# Shaping an antibody against a thioredoxin-like protein

How can an antibody cover a surface where oily and aromatic side chains lie among charged ones? Burying nonpolar groups is generally favorable, but charged and polar groups stripped of water need new partners. That is the problem posed by this site, formed by loops, helices and a strand of a thioredoxin-like fold domain-containing protein from Bacillota. All structures and outcomes here are computed predictions, untested in the laboratory.

Target sequence: MKLRLFYLPNCPHCKRALAMIEELQSANPEYATIEIEKINERIESALANQYDYYLVPTFYLGETKLFEGVPNKEAIEGVLKKALVK

Starting antibody Fv: VH: EVQLVQSGAEVKKPGASVKVSCKASGYTFGYSYVHWVRQAPGQGLEWIGGIKEASGITKYRRKFQGRVTMTADTSTSTVYMELSSLRSEDTAVYYCTRLEFDEDSLFLEYWGQGTLVTVSS VL: DVQVTQSPSSLSASVGDRVTITCRSSQSITSSNGNTYLSWYLHKPGKAPQLLIYGVSNRASGVPDRFSGSGSGTDFTLTISSLQPEDFATYYCLQLSSSGSTFGQGTKVEIK

In silico complex, binder last:
């Protein structure tokens, strides 16, 4: 299963989430194996509309929402850990 | 600077519909969310719903579900709120406001000037 | 379905008074990761609401330091340390979430 990130490039929360992922993936070889499909909801609005979310950033694993809202490192690491189990 | 300019006051009869516009300037439209809030005379602020500028996806307060429609027009940087089947209790000042972000929170900093909608026989 | 209740519903005060307004949510809105989307607004008739405090305790740009916010979990407080003539208004707390947003009922601060 792919981990999907719905985002907007100029959203400060989305920028922080991407930076946290980069830090975690750089420090942890297991996390570096996770492929993240980044969906810009402005450009791919038809795809984004198929998912039940409102705020960005939002992470889905398959049809399951893992996170929505203001990120912190603990929450983002939790998303990566769940993606490893699947 | 971010500005939200709303359409002018409206007077409607019960059972009619009203459509209020909110024109945005001072930022790149399509990266934020616009919320609508109203205040009836003698009442507090009431959140109606919101719309994503980018996708047009909406969230409505349950009370308004089925009577409210929000739309966005990226070519004019304008959002609209339409409220149908108007009743006298829908008389209120209607505000648009943009959802703002910082590192650890969400808030409503920029507001339109308000649009008075009066519903009377 | 988060309900938000303010107290008191109104109060009378004099210039220079310390004013405290509380906001209580029906369930915790401070998540285990520390996210709390609680904000405070000032509203005067004929004017748009004005943001005062966001993220529980952060003053918005241009808001005087006599305004402060605090709280966690279900209990939140707006404090005005020394009330000024321009502070007579109705104050609202707002809970924002991905499922919707809820204003408190408001607290009207009137001059004694």
């Amino acid at each position: 299963m792919k981990l999907r990130l719905f985002y907007l490039p100029n959203c400060p929360h989305c920028k922080r989430a991407l930076a946290m992922i980069e830090e975690l993936q750089s420090a942890n070889p297991e996390y570096a194996t996770i492929e993240i499909e980044k969906i810009n909801e402005r450009i791919e609005s038809a795809l984004a509309n198929q998912y039940d979310y409102y705020l960005v950033p939002t992470f889905y694993l398959g049809e399951t929402k893992l996170f929505e809202g203001v990120p912190n490192k603990e929450a983002i690491e939790g998303v990566l850990k769940k993606a490893l189990v699947k | 600077e971010v500005q939200l300019v709303q359409s002018g006051a409206e007077v409607k009869k019960p059972g009619a519909s009203v459509k209020v516009s909110c024109k945005a300037s001072g930022y790149t439209f399509g990266y934020s969310y616009v919320h609508w809030v109203r205040q009836a005379p003698g009442q507090g602020l009431e959140w109606i719903g919101g719309i994503k500028e980018a996708s047009g996806i909406t969230k409505y307060r349950r009370k308004f579900q089925g009577r409210v429609t929000m739309t966005a027009d990226t070519s004019t940087s304008t959002v609209y709120m339409e409220l149908s089947s108007l009743r006298s209790e829908d008389t209120a000042v209607y505000y648009c406001t943009r959802l703002e972000f910082d590192e650890d929170s969400l808030f409503l900093e920029y507001w339109g000037q308000g649009t008075l909608v009066t519903v009377s026989s | 379905d988060v309900q938000v209740t303010q107290s008191p519903s109104s109060l009378s005060a004099s210039v220079g008074d310390r004013v405290t307004i509380t906001c209580r949510s029906s369930q915790s809105i401070t998540s285990s990761n520390g996210n709390t989307y609680l904000s405070w607004y000032l509203h005067k008739p004929g004017k748009a609401p004005q943001l005062l405090i966001y993220g529980v305790s952060n003053r918005a740009s241009g808001v005087p330091d006599r305004f402060s916010g605090s709280g966690s979990g279900t209990d939140f407080t707006l404090t005005i340390s020394s009330l000024q003539p321009e502070d007579f208004a109705t104050y609202y707390c707002l809970q924002l979430s991905s499922s919707g947003s809820t204003f408190g009922q408001g607290t009207k601060v009137e001059i004694k």

Antibody residues are marked HC (heavy chain) or LC (light chain) and numbered sequentially along each chain, not by an antibody convention. Each variant is made from, and compared with, the incumbent, meaning the best design so far.

## 1. What follows from changing HC tyrosine 33 to isoleucine?

The replacement is a predicted gain and becomes the incumbent. Both side chains at this CDR-H1 position rest against target Tyr54, but new contacts appear elsewhere: HC Lys52 with target Glu41, HC Phe101 with target Cys11, and HC Leu106 with target Val70. A smaller nonpolar residue may let the surrounding loops settle closer.

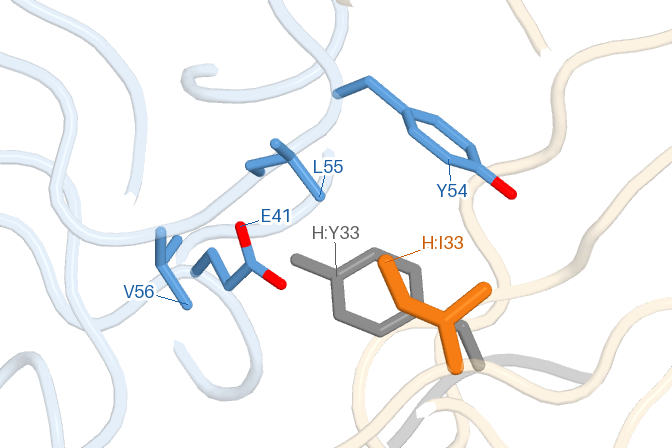
HC tyrosine 33 (gray) to isoleucine (orange), with target Glu41, Tyr54, Leu55 and Val56 in blue. Only one of the repeated predictions is pictured each time, with dashes for its possible hydrogen bonds; some don't hold up in repeat predictions, and the text doesn't count them.

## 2. How does HC phenylalanine 101 to aspartate fare?

It scores below the incumbent and is dropped. The CDR-H3 ring lies against target Cys11 and His13, whereas aspartate reaches only the histidine. The backbone hydrogen bond from HC Asp102 to target His13 also disappears. A short, charged side chain is probably poor cover for this patch.

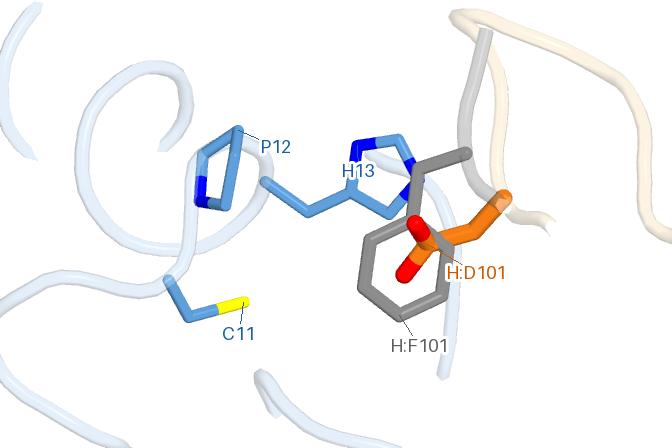
HC phenylalanine 101 to aspartate, with target Cys11, Pro12 and His13.

## 3. What about HC glycine 50 to tryptophan?

This is predicted to be neutral, so glycine stays in CDR-H2. Tryptophan presses against target Tyr54, which glycine only grazes, and the antibody shifts on the target. HC Ser55 gains a hydrogen bond to target Glu41, while HC Phe101 loses touch with target Cys11. Such exchanges seem to cancel out.

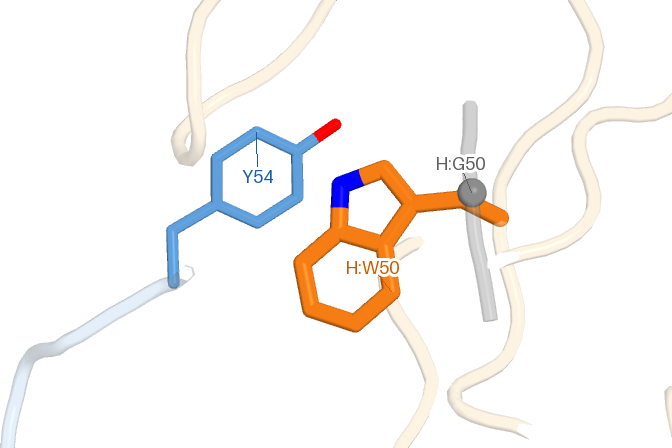
HC glycine 50 to tryptophan, with target Tyr54.

## 4. What does HC glutamate 103 to tyrosine do?

It is predicted to strengthen binding and is carried forward. In CDR-H3, glutamate merely brushes target His13, Arg16 and Val70. Tyrosine lies against that arginine and hydrogen-bonds to it through its own backbone, while HC Leu106 gains contact with target His13. Close packing apparently offers more here than a loosely placed opposite charge.

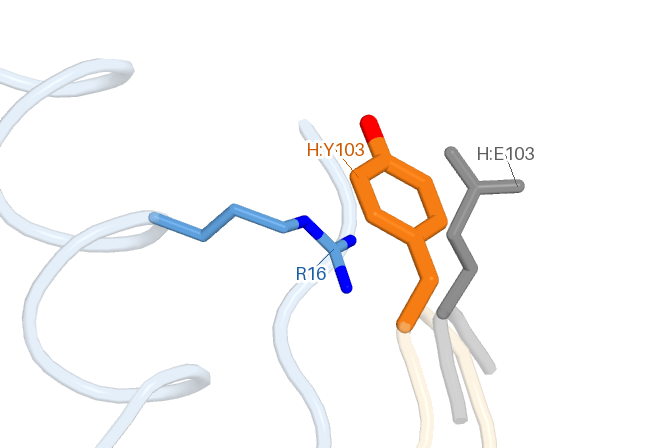
HC glutamate 103 to tyrosine, with target Arg16.

## 5. How does HC lysine 59 to arginine compare?

The result is a predicted loss, and lysine remains. Arginine preserves this CDR-H2 position's salt bridge to target Asp52 and contact with target Tyr54, adding a hydrogen bond to the backbone of target Tyr53. However, HC His35 loses its hydrogen bond to target Tyr54. The broader charged group may disturb its neighbors.

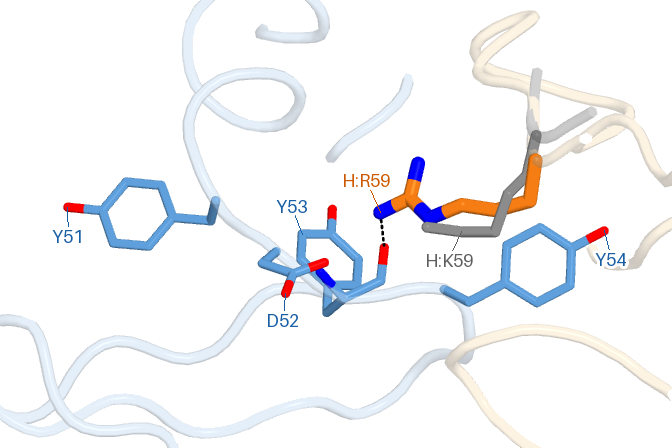
HC lysine 59 to arginine, with target Tyr51, Asp52, Tyr53 and Tyr54.

## 6. What comes of LC glycine 100 to leucine?

The variant scores far below the incumbent and is discarded. Glycine in CDR-L3 skims target Tyr54, but leucine finds no lasting contact. Across the interface, HC Phe101 and HC Tyr103 stop packing against target Cys11 and Arg16, respectively. The loop may depend on glycine's small size or backbone freedom.

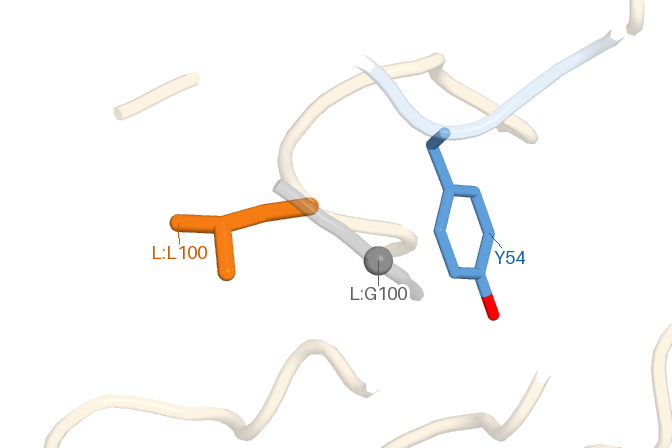
LC glycine 100 to leucine, with target Tyr54.

## 7. What is the effect of LC asparagine 33 to tyrosine?

This replacement is predicted to be beneficial and joins the incumbent. Asparagine in CDR-L1 touches target Phe67 and Ala75, while tyrosine lies against target Leu66 and Phe67. An aromatic ring plausibly suits these nonpolar strand residues better than a small polar amide does.

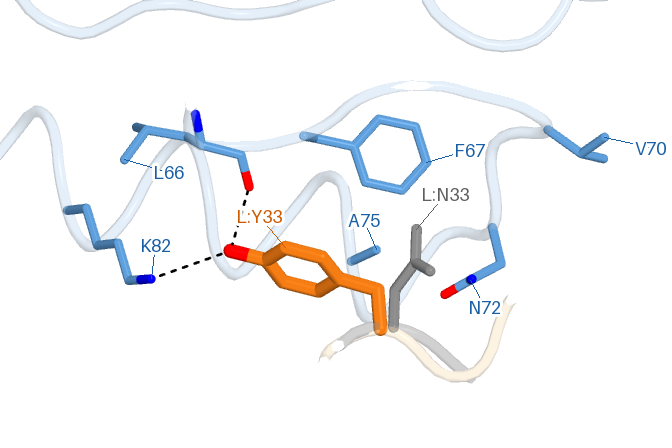
LC asparagine 33 to tyrosine, with target Leu66, Phe67, Val70, Asn72, Ala75 and Lys82.

## 8. Where does HC tyrosine 103 to tryptophan land?

It scores about level with the incumbent, which keeps its tyrosine. Tryptophan makes the same backbone hydrogen bond to target Arg16 and also rests against it. The larger ring system seems to find nothing more to grip.

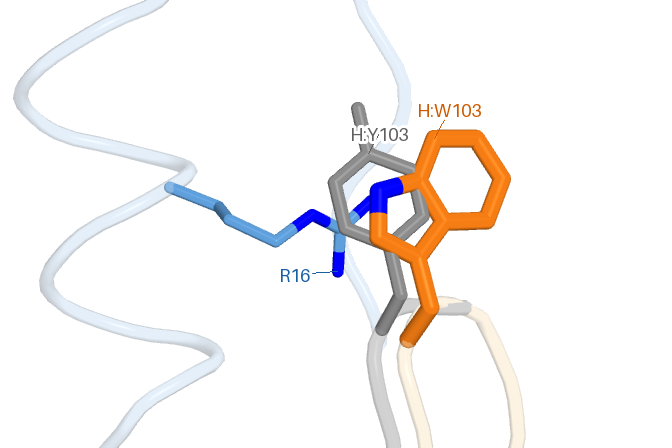
HC tyrosine 103 to tryptophan, with target Arg16.

## 9. How does HC threonine 28 to asparagine turn out?

Predicted binding is essentially unchanged, and threonine stays. Neither side chain at this CDR-H1 position holds a consistent contact with the target, which probably explains why one small polar residue serves as well as the other.

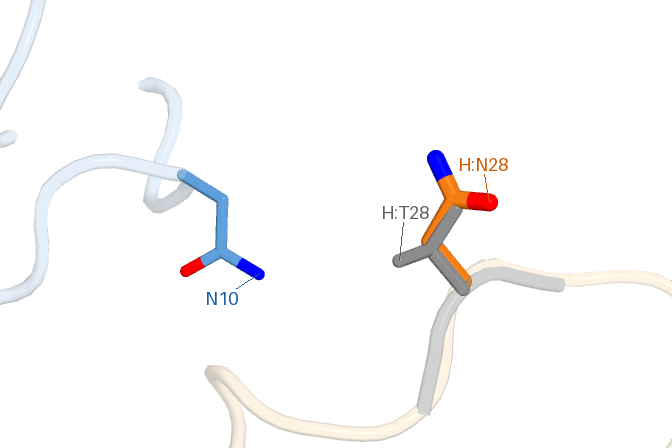
HC threonine 28 to asparagine, with target Asn10.

## 10. What happens with HC isoleucine 33 to glutamate?

A large predicted loss follows, so isoleucine is retained. Glutamate still touches target Tyr54 and even hydrogen-bonds to it, but HC His35 loses its own bond to that residue, and HC Phe101 parts from target Cys11. Burying a charge where tyrosine and isoleucine both fit likely costs more than the new bond repays.

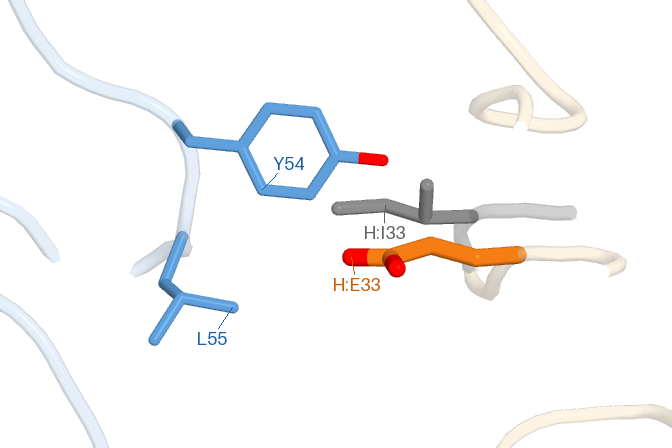
HC isoleucine 33 to glutamate, with target Tyr54 and Leu55.

## 11. What does HC alanine 54 to leucine bring?

It is predicted to weaken binding and is not kept. Alanine in CDR-H2 touches both target Leu8 and Arg42, while leucine holds only the arginine, although HC Lys52 gains packing against target Glu41. The space may be too tight for a larger side chain.

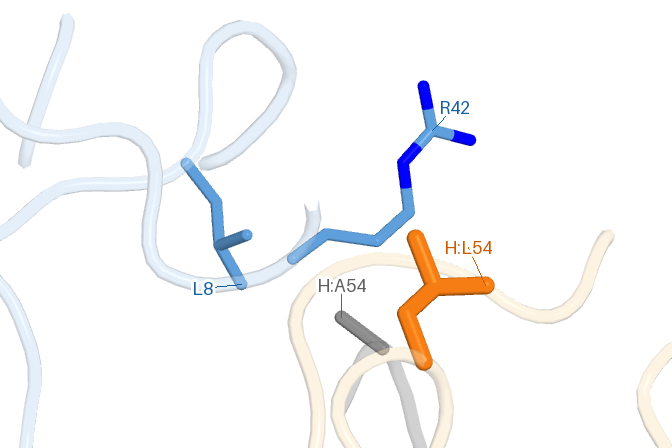
HC alanine 54 to leucine, with target Leu8 and Arg42.

## 12. How does HC phenylalanine 101 to aspartate fare in the present incumbent?

Here it is predicted to be strongly deleterious, and phenylalanine stays. The ring now spans target Cys11, Pro12 and His13, of which aspartate keeps only the last. HC Tyr31 also loses the same cysteine and proline, suggesting that the two aromatic residues cover this patch together.

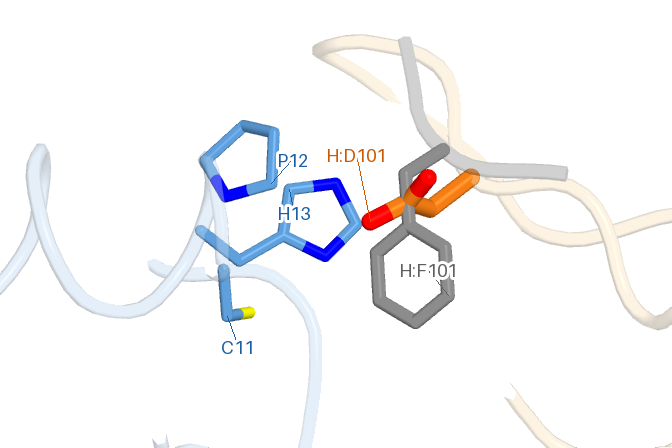
HC phenylalanine 101 to aspartate, beside target Cys11, Pro12 and His13.

## 13. What results from HC lysine 59 to valine?

Binding is predicted to weaken sharply, so lysine is kept. Valine still touches target Tyr54 but cannot form the salt bridge to target Asp52, and the hydrogen bond from HC His35 to target Tyr54 goes too. Since arginine keeps the bridge and still falls short, both charge and shape appear to matter.

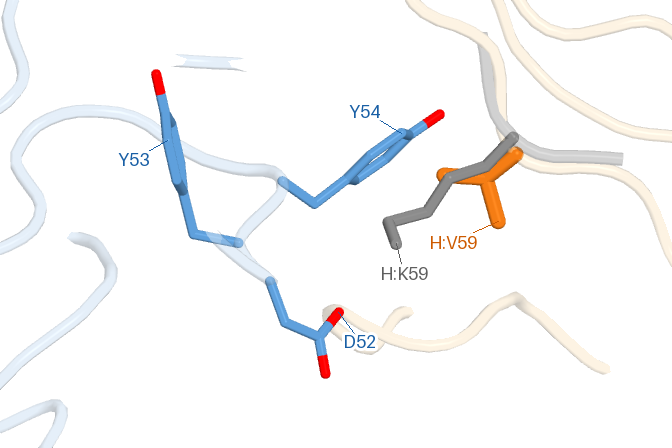
HC lysine 59 to valine, with target Asp52, Tyr53 and Tyr54.

## 14. What about HC tyrosine 31 to threonine?

The predicted loss is large, and the incumbent stands. Tyrosine in CDR-H1 extends over target Asn10, Cys11 and Pro12, while threonine reaches only the asparagine. The salt bridge between HC Lys59 and target Asp52 also breaks, so the ring may help seat the whole antibody.

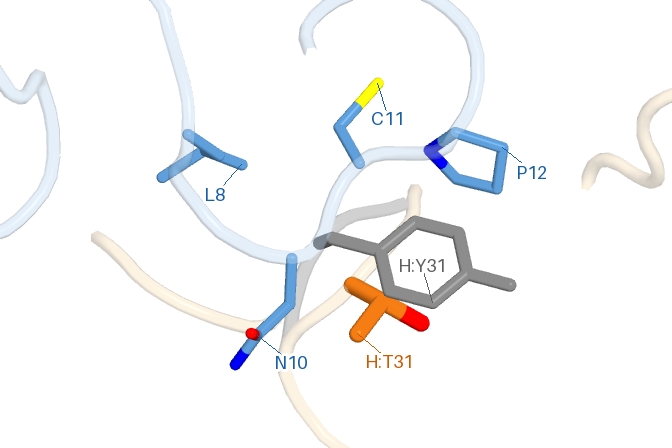
HC tyrosine 31 to threonine, with target Leu8, Asn10, Cys11 and Pro12.

## 15. How does HC tyrosine 103 to methionine compare?

The replacement is predicted to be neutral and is not adopted. Methionine preserves the packing and backbone hydrogen bond with target Arg16, though LC Ser98 loses its bond to target Lys65. Taken with the tryptophan variant, this suggests that a sizable uncharged side chain suffices, aromatic or not.

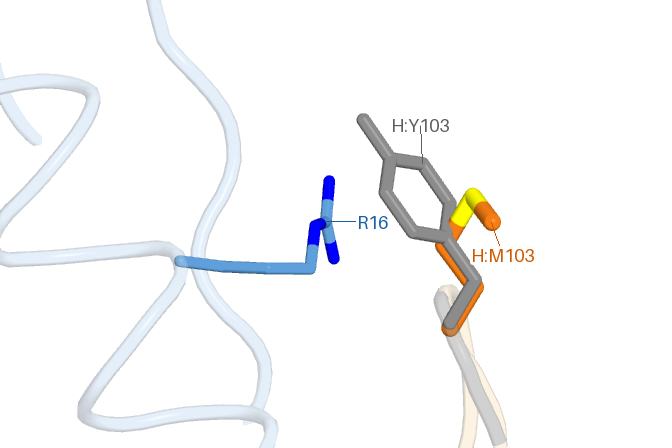
HC tyrosine 103 to methionine, with target Arg16.

## 16. What follows from LC leucine 96 to isoleucine?

This variant scores far below the incumbent and is set aside. Leucine in CDR-L3 rests on target Tyr54, whereas its isomer has no stable contact with the target. LC Tyr37 also loses target Leu55, and HC Leu106 loses target His13. Branching nearer the backbone may spoil a close fit.

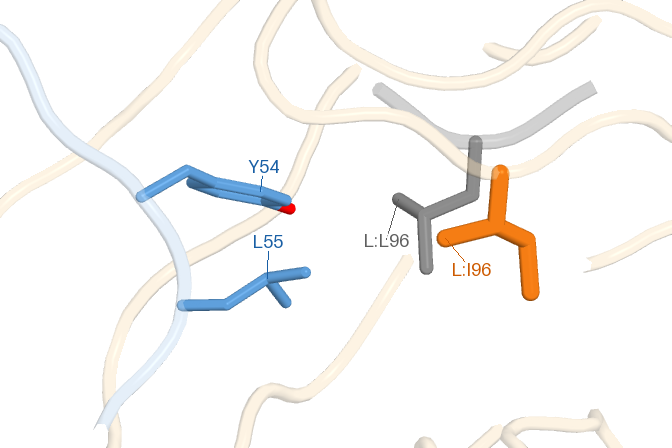
LC leucine 96 to isoleucine, with target Tyr54 and Leu55.

## 17. What does HC isoleucine 57 to glutamine do?

It is predicted to be deleterious, and isoleucine remains in CDR-H2. Both residues touch target Asn49, while on the other chain LC Ser98 loses its hydrogen bond to target Lys65. The local contacts do not explain the result.

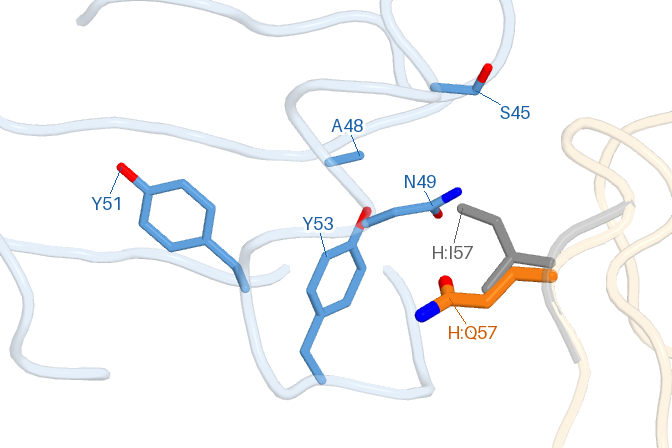
HC isoleucine 57 to glutamine, with target Ser45, Ala48, Asn49, Tyr51 and Tyr53.

## Which design comes out on top?

The best design combines HC tyrosine 33 to isoleucine, HC glutamate 103 to tyrosine and LC asparagine 33 to tyrosine. It scores far above the starting antibody, and its interface is modelled with confidence.

Final sequence: VH: EVQLVQSGAEVKKPGASVKVSCKASGYTFGYSIVHWVRQAPGQGLEWIGGIKEASGITKYRRKFQGRVTMTADTSTSTVYMELSSLRSEDTAVYYCTRLEFDYDSLFLEYWGQGTLVTVSS VL: DVQVTQSPSSLSASVGDRVTITCRSSQSITSSYGNTYLSWYLHKPGKAPQLLIYGVSNRASGVPDRFSGSGSGTDFTLTISSLQPEDFATYYCLQLSSSGSTFGQGTKVEIK

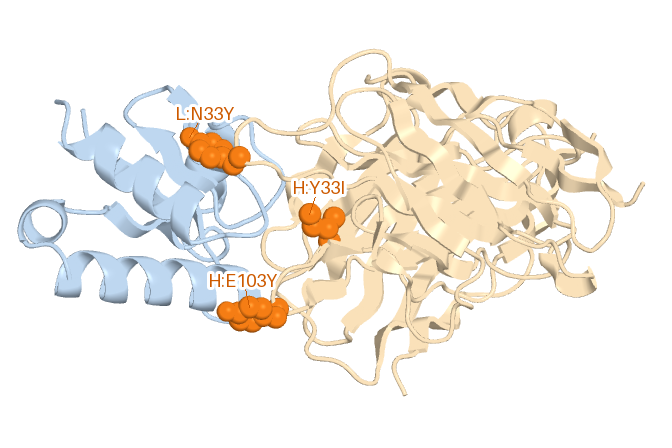
The final complex, with the target pale blue, the antibody pale orange and the side chains that differ from the start as orange spheres.

## What does this target want from a binder?

The predictions favor a close fit around target Tyr54, with nonpolar HC Ile33 and LC Leu96 against it and a hydrogen bond from HC His35. Beside them, HC Lys52 and HC Lys59 pair with target Glu41 and Asp52, respectively.

They also favor aromatic cover: HC Tyr31 and HC Phe101 over the target stretch from Asn10 to His13, and LC Tyr33 on target Leu66 and Phe67. HC Leu106 and LC Tyr37, neither of which is varied, cover target Leu55 and Val70. Against target Arg16, tyrosine, tryptophan and methionine at HC 103 serve about equally.

The predictions argue against acidic residues at HC 33 or HC 101, a short side chain at HC 31, a polar amide at HC 57, and added bulk at HC 54 or LC 100. Even conservative replacements at HC 59 and LC 96 are disfavored, and an extra hydrogen bond is no assurance of a predicted gain when established contacts are lost along the way.